The target is a hemerythrin-like domain-containing protein from Gammaproteobacteria. Its site is largely helical, with a hydrophobic patch beside a charged stretch.

Target sequence: MISFNELNAQNDKITELSNVLSYLIDDRAVCDTSVTCELFFDYVDRVRMHLDVEERELYQALLSHKDNKVCNTARMFLSGSGEIKRVFSQYLKRWCKNKELRIKDHAQFVKETREMFELVLRRIEDEVERLYPTVRDVNQGWGATA

Starting minibinder, 63 residues: MTPAQKDRYVARVLAYKRRLVEAREALLEALERAGGDEEEARRLFRELKEALRAIPPPVKDSP

Predicted starting complex, target first:
Amino acid sequence: MISFNELNAQNDKITELSNVLSYLIDDRAVCDTSVTCELFFDYVDRVRMHLDVEERELYQALLSHKDNKVCNTARMFLSGSGEIKRVFSQYLKRWCKNKELRIKDHAQFVKETREMFELVLRRIEDEVERLYPTVRDVNQGWGATA
Amino acid sequence: MTPAQKDRYVARVLAYKRRLVEAREALLEALERAGGDEEEARRLFRELKEALRAIPPPVKDSP
């Protein structure tokens, strides 16, 4: 299984990119430069890969667990992963073409982009506070009693 | 924003990113030395968050 240090490092890279991107998207002259686009699509790729890693590595043991709290935690995070993927898909349809940002309304773009960043940052916080402790307890045998 | 001001701002944002990357890479090296010690890892991640908050954000040229 992937280590929690690696998962936290992935989350730190995602957080780093959203912080940096917030400065770039805020300025109309800078928001669609090649630097901004490169970092933006790196961010998108990292979020998708992180969710995919979690789906491959974390949920099987939780979903089959006898303790309903463990199963329900897994179901909540899996549902949240699907929501983030749907939000990203709709966002990319609206603002992107051929891996370039196509910004016709900068104010609306910033609003939707910040909302997407906040959704991901809340997910990361929930992972650290709820998902990862639950996985850790299951791996150590806590919550495994019949 | 003039083309020169734009270039300077982008450069400052990239310098800010480099500082964040350097801090994170230093954390990863320290985590390897910790060898799986969970308490040390938790301390190291707290130190990273504080170090990141201390990095000055990029600023634009004055109008």

None of these binders has been made or assayed, so every structure and binding outcome is a prediction.

The binder's first helix lays Val10, Val13, Leu14, Tyr16 and Lys17 across the patch formed by target Val20, Tyr23, Leu24, Val30, Val35 and Leu39. Further along, binder Leu20 and Arg24 meet the charged stretch of target Asp12, Lys13 and Glu16. The second helix and the closing loop add further contacts. Each step alters the baseline, the best design so far, and substitutions carry forward only where stated.

With L14I and K17M, the complex is predicted to form far less readily. In the baseline, Leu14 rests on target Val35, and Lys17 lies against target Val20 and Leu39. Both replacements are hydrophobic, yet the variant has no reliable placement, leaving the loss unexplained.

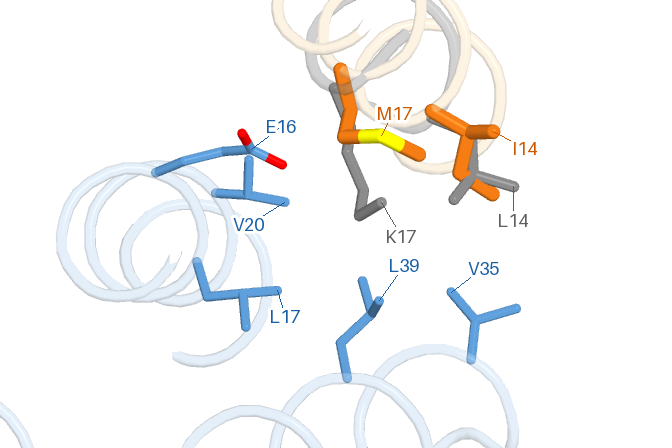
L14I and K17M are overlaid on the earlier pose, with old side chains gray, new ones orange, and target residues, including Val20, Val35 and Leu39, blue. Only one of the repeated predictions is pictured each time, with dashes for its possible hydrogen bonds; the text goes by what most predictions agree on, which may be fewer bonds.

If L14F with R24Q is tested, it is expected to come out far behind the baseline. Phenylalanine adds bulk beside target Val35, while neutral glutamine cannot keep Arg24's salt bridge to target Glu16. Either could be responsible, and the bound arrangement is uncertain.

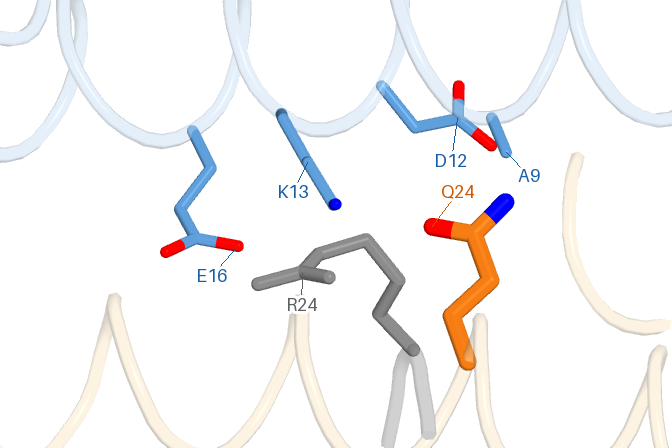
R24Q is overlaid on the earlier pose near target Asp12, Lys13 and Glu16.

The pair V10I and L28M is predicted to bind more tightly than the baseline. Ile10 keeps valine's contacts with target Val30 and Val35, and Met28 settles against target Ala9, which leucine only grazed. Both first-helix positions may fill space better, though their contributions cannot be separated. Both substitutions carry forward.

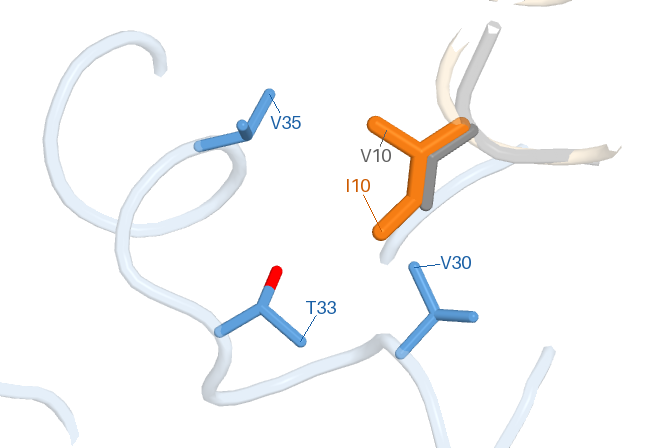
V10I is shown with target Val30, Thr33 and Val35.

Think of K17Y as roughly neutral for predicted binding. Tyrosine retains the contacts with target Val20 and Leu39 and adds target Leu17, but gives up the salt bridge that lysine makes to target Glu16 in this baseline. Gain and loss plausibly cancel, and Lys17 stays.

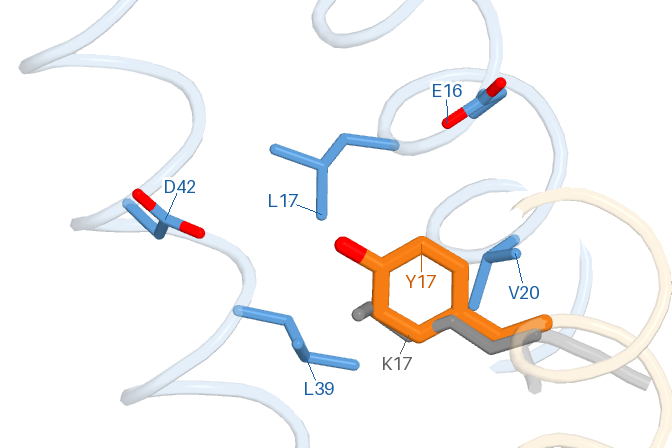
K17Y is shown with target Glu16, Leu17, Val20 and Leu39.

Under L20T, the modelled interface becomes weaker. Leu20 lies against target Glu16, which the shorter threonine scarcely reaches. Binder Arg24 also switches its salt bridge from target Glu16 to Asp12, suggesting that a small change can disturb neighbouring pairings.

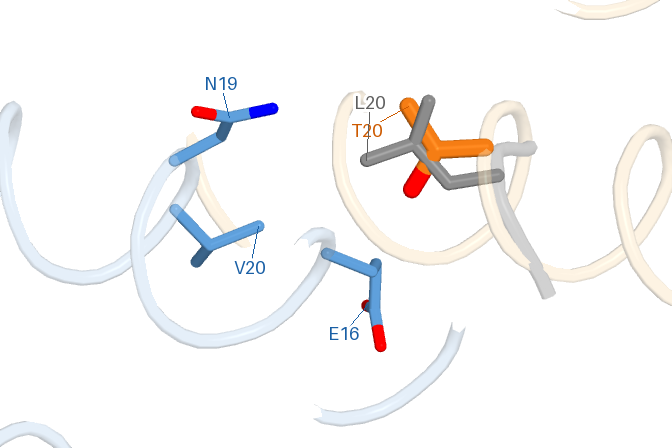
L20T is shown with target Glu16, Asn19 and Val20.

V13W with L48F appears highly detrimental to predicted binding. Val13 sits against target Leu24, whereas Leu48, on the second helix, only brushes target Asp12. Tryptophan may crowd the patch, but with paired changes and no dependable structure, this remains a guess.

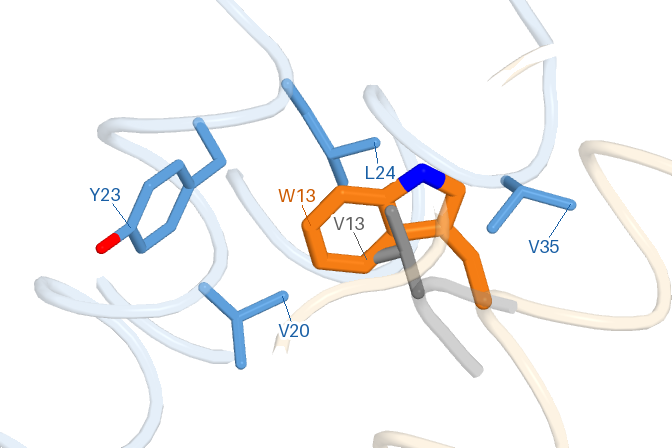
V13W is shown with target Val20, Tyr23, Leu24 and Val35.

Upon Y16L and L31K, the computed complex forms much less readily. The first removes an aromatic ring from target Val20 and Tyr23, and the second puts a charge where leucine met target Asn5. Lost packing at either end could explain why the binder finds no convincing position.

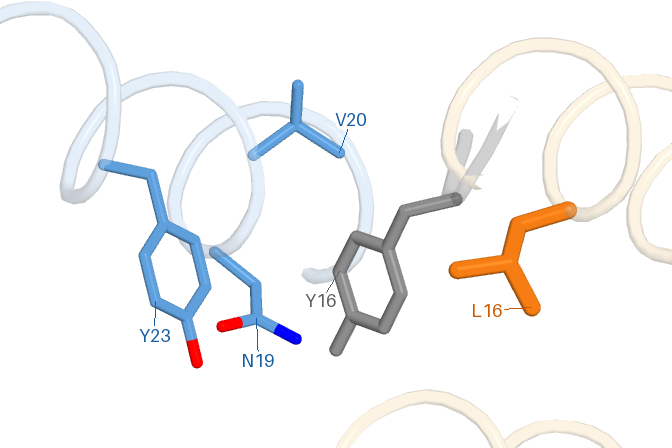
Y16L is overlaid on the earlier pose near target Asn19, Val20 and Tyr23.

If K6H is tested, the prediction puts it far behind the baseline. Lys6, early in the first helix, lies along target loop residues Ala29 and Val30. The shorter, stiffer histidine may be unable to follow that surface, although the variant's placement is too uncertain to tell.

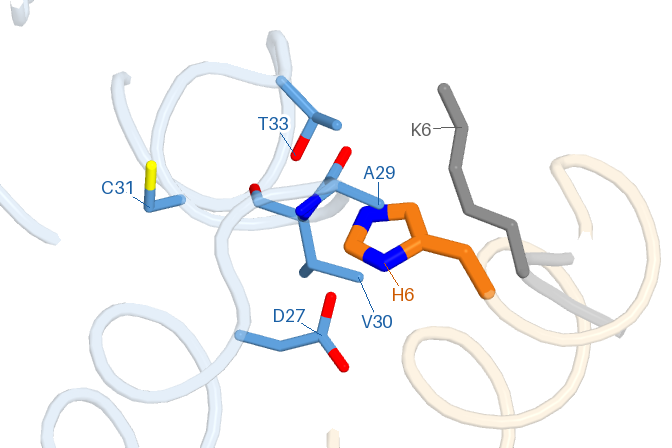
K6H is overlaid on the earlier pose near target Asp27, Ala29 and Val30.

L20R is probably far looser than the baseline, as modelled. Arginine might seem a natural partner for target Glu16, but no well-defined complex emerges. Taken with L20T, this suggests that the position suits a medium-sized nonpolar side chain resting against the glutamate's carbon atoms.

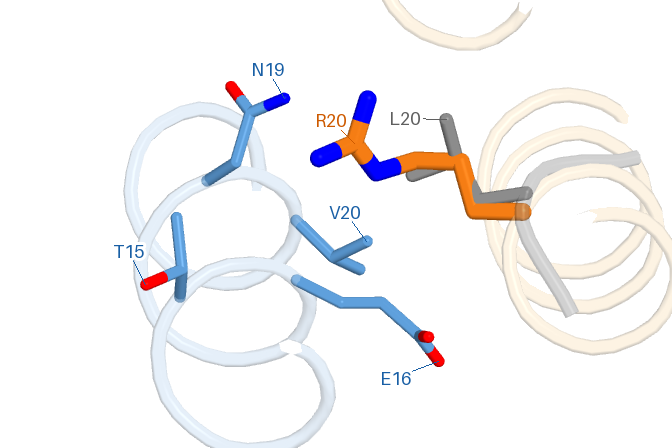
L20R is overlaid on the earlier pose near target Thr15, Glu16, Asn19 and Val20.

Think of L31M with L48V as a large downgrade to predicted binding. Leu31 touched target Asn5 and Leu48 skimmed target Asp12, but neither replacement holds a lasting contact. The binder shifts, parting Tyr16 from target Val20 and breaking both Lys17's salt bridge and Leu20's packing with target Glu16. The effects thus seem to spread well beyond the altered positions.

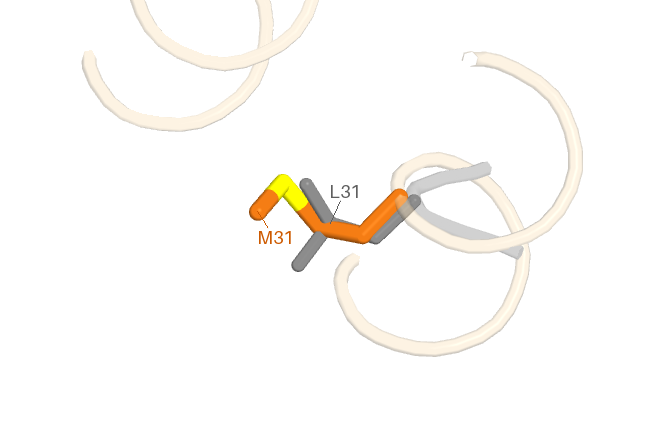
L31M is shown with the old binder overlaid on the new pose and no target residue near enough to draw.

Under F45R, the interface is expected to become stronger. On the second helix, arginine preserves phenylalanine's contact with target Asn8 and adds a salt bridge to target Asp12. A long, positive side chain probably suits this polar, acidic spot better than a nonpolar ring. Arg45 joins the baseline.

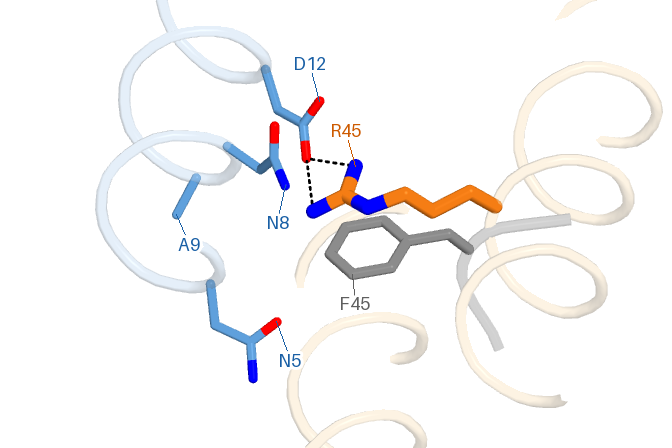
F45R is shown with target Asn5, Asn8, Ala9 and Asp12.

I10W with R24Q appears severely harmful to computed binding. Ile10 fits against target Val30, Thr33 and Val35, where tryptophan may be too large, and glutamine again removes the charge paired with target Glu16. The variant has no trustworthy structure, and neither substitution is isolated.

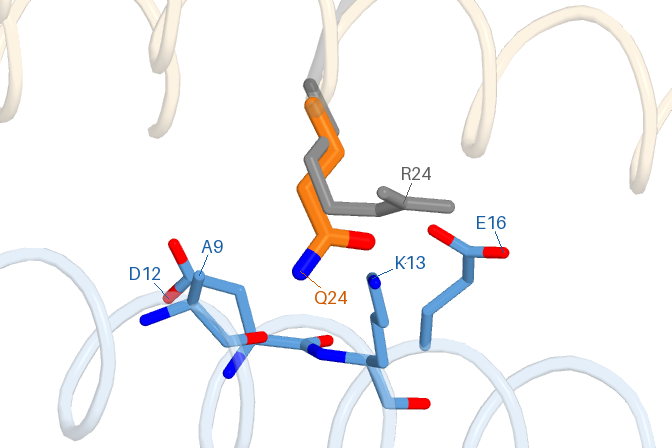
R24Q is overlaid on the earlier pose beside target Ala9, Asp12, Lys13 and Glu16.

Upon R24G, the complex is predicted to form less readily. Glycine loses the packing on target Asp12 and Lys13 and the bridge to target Glu16, and may also loosen the helix. Arginine's contacts seem to outweigh its closeness to the like charge of target Lys13.

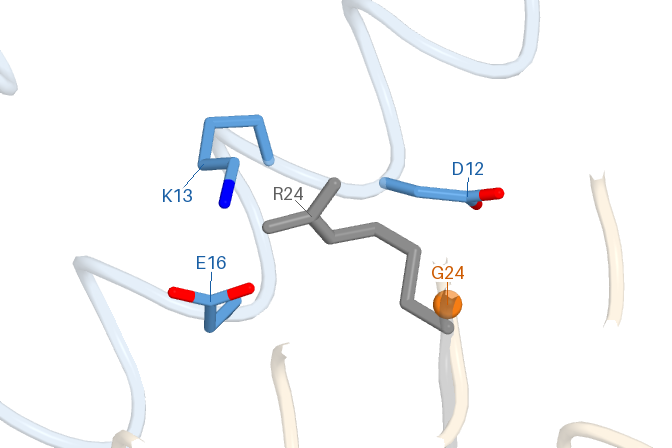
R24G is shown with target Asp12, Lys13 and Glu16.

If K17Y and L48Y are tested together, they are expected to come out ahead of the baseline. Tyr17 again adds target Leu17, and Tyr48 rests on target Asp12, where leucine had no stable contact. Binder Arg24 gains packing on target Glu16, while Arg45 leaves target Asn8.

The earlier neutral result for K17Y might point to Tyr48. However, Lys17 has no salt bridge to surrender in this baseline, so the tyrosine there may now cost less. The credit stays with the pair, and both carry forward.

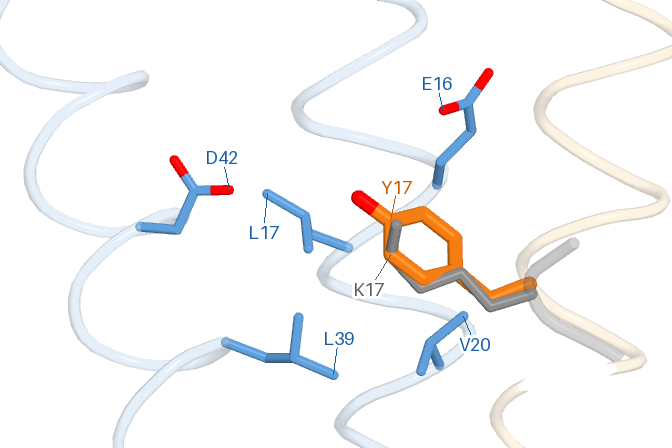
K17Y is shown among target Glu16, Leu17, Val20, Leu39 and Asp42.

V21I is probably indistinguishable from the baseline in predicted binding. Either side chain on this stretch of the first helix only grazes target Glu16. The distant salt bridge from binder Glu38 to target Arg136 disappears at no evident cost, and Val21 stays.

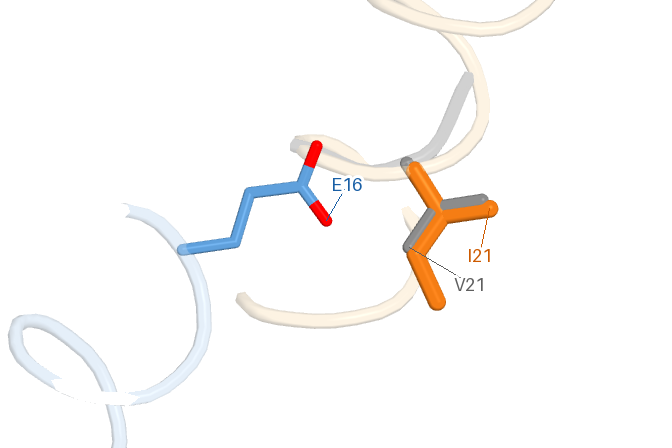
V21I is shown with target Glu16.

Think of R24Y with E38S as a major downgrade to modelled binding. The salt bridges to target Glu16 and Arg136 both vanish. Tyr24 touches target Ala9 and Asp12 and hydrogen-bonds to the former's backbone, while Tyr48 leaves target Asp12 for a hydrogen bond to Glu16. These new bonds apparently do not compensate.

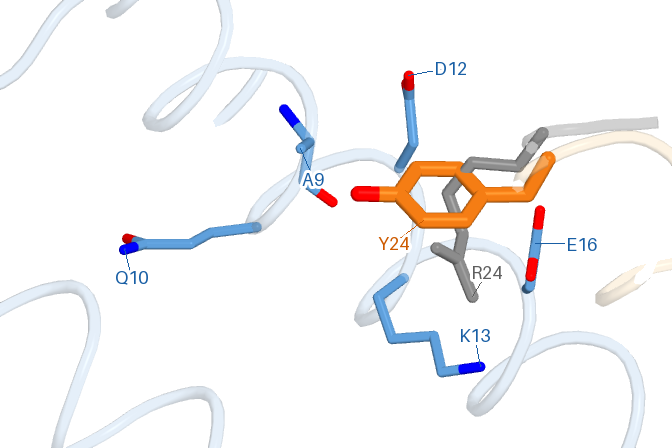
R24Y is shown with target Ala9, Asp12, Lys13 and Glu16.

Under L14I and R24K, the computed interface becomes much weaker. Ile14 still meets target Val35, but Lys24 turns toward target Ala9 and Asp12 and makes no bridge to target Glu16. Both added tyrosines gain hydrogen bonds, and Glu38 loses its bridge. Positive charge alone may be insufficient at position 24, though L14I could share the blame.

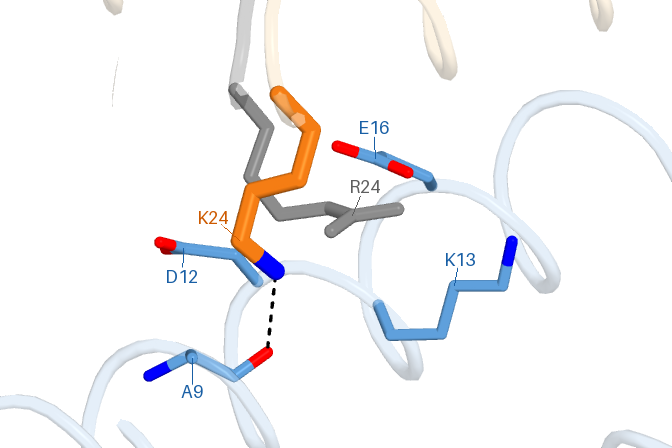
R24K is shown with target Ala9, Asp12, Lys13 and Glu16.

R24W appears strongly detrimental to predicted binding. Tryptophan covers target Ala9, Asp12 and Lys13 but loses arginine's hold on target Glu16. This single substitution supports the inference that broad packing cannot replace that pairing.

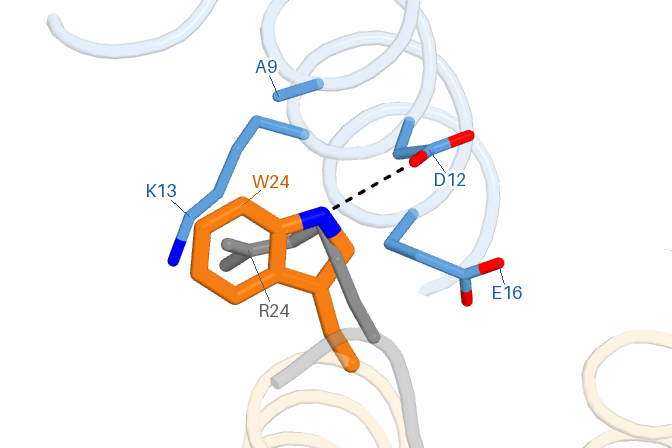
R24W is shown with target Ala9, Asp12, Lys13 and Glu16.

With I10L and K60S, the complex is expected to form less readily. Leu10 keeps target Val30 but loses Thr33 and Val35, and Ser60, in the closing loop, gives up the salt bridge to target Asp27. Binder Lys6 also leaves target Ala29. New contacts from binder Met1 and Tyr9 seem insufficient to make up the difference.

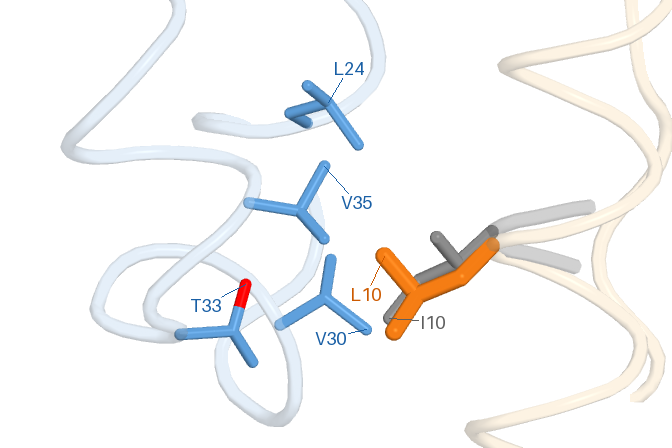
I10L is shown with target Leu24, Val30, Thr33 and Val35.

The best design of the series carries V10I, K17Y, L28M, F45R and L48Y. It has a confidently modelled interface and is predicted to bind far better than the start.

Final sequence: MTPAQKDRYIARVLAYYRRLVEAREALMEALERAGGDEEEARRLRREYKEALRAIPPPVKDSP

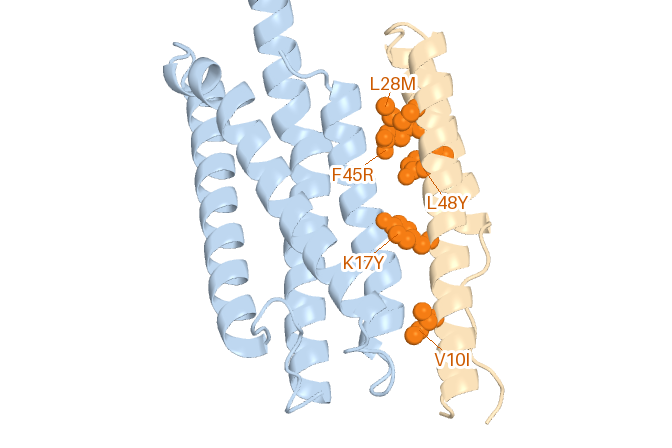
The final complex is shown with the target pale blue, the binder pale orange, and side chains that differ from the start as orange spheres.

On the hydrophobic patch, the predictions favor a first helix with moderate aliphatic side chains at Ile10, Val13 and Leu14 and aromatic rings at Tyr16 and Tyr17, flanked by Lys6 against the target loop. On the charged stretch, they favor Leu20 and Arg24 against target Glu16, and Arg45 paired with target Asp12. Met28 on target Ala9, Tyr48 on target Asp12 and Lys60 on target Asp27 extend the interface, although their support comes only from paired substitutions.

The predictions argue most directly against replacing binder Arg24, putting threonine or arginine at position 20, or putting histidine at position 6. Less certainly, they disfavor bulky rings at positions 10, 13 and 14 and changes to Tyr16 or Leu31. Overall, they favor close-fitting nonpolar contacts on the patch and arginines placed to reach the acidic residues beside it.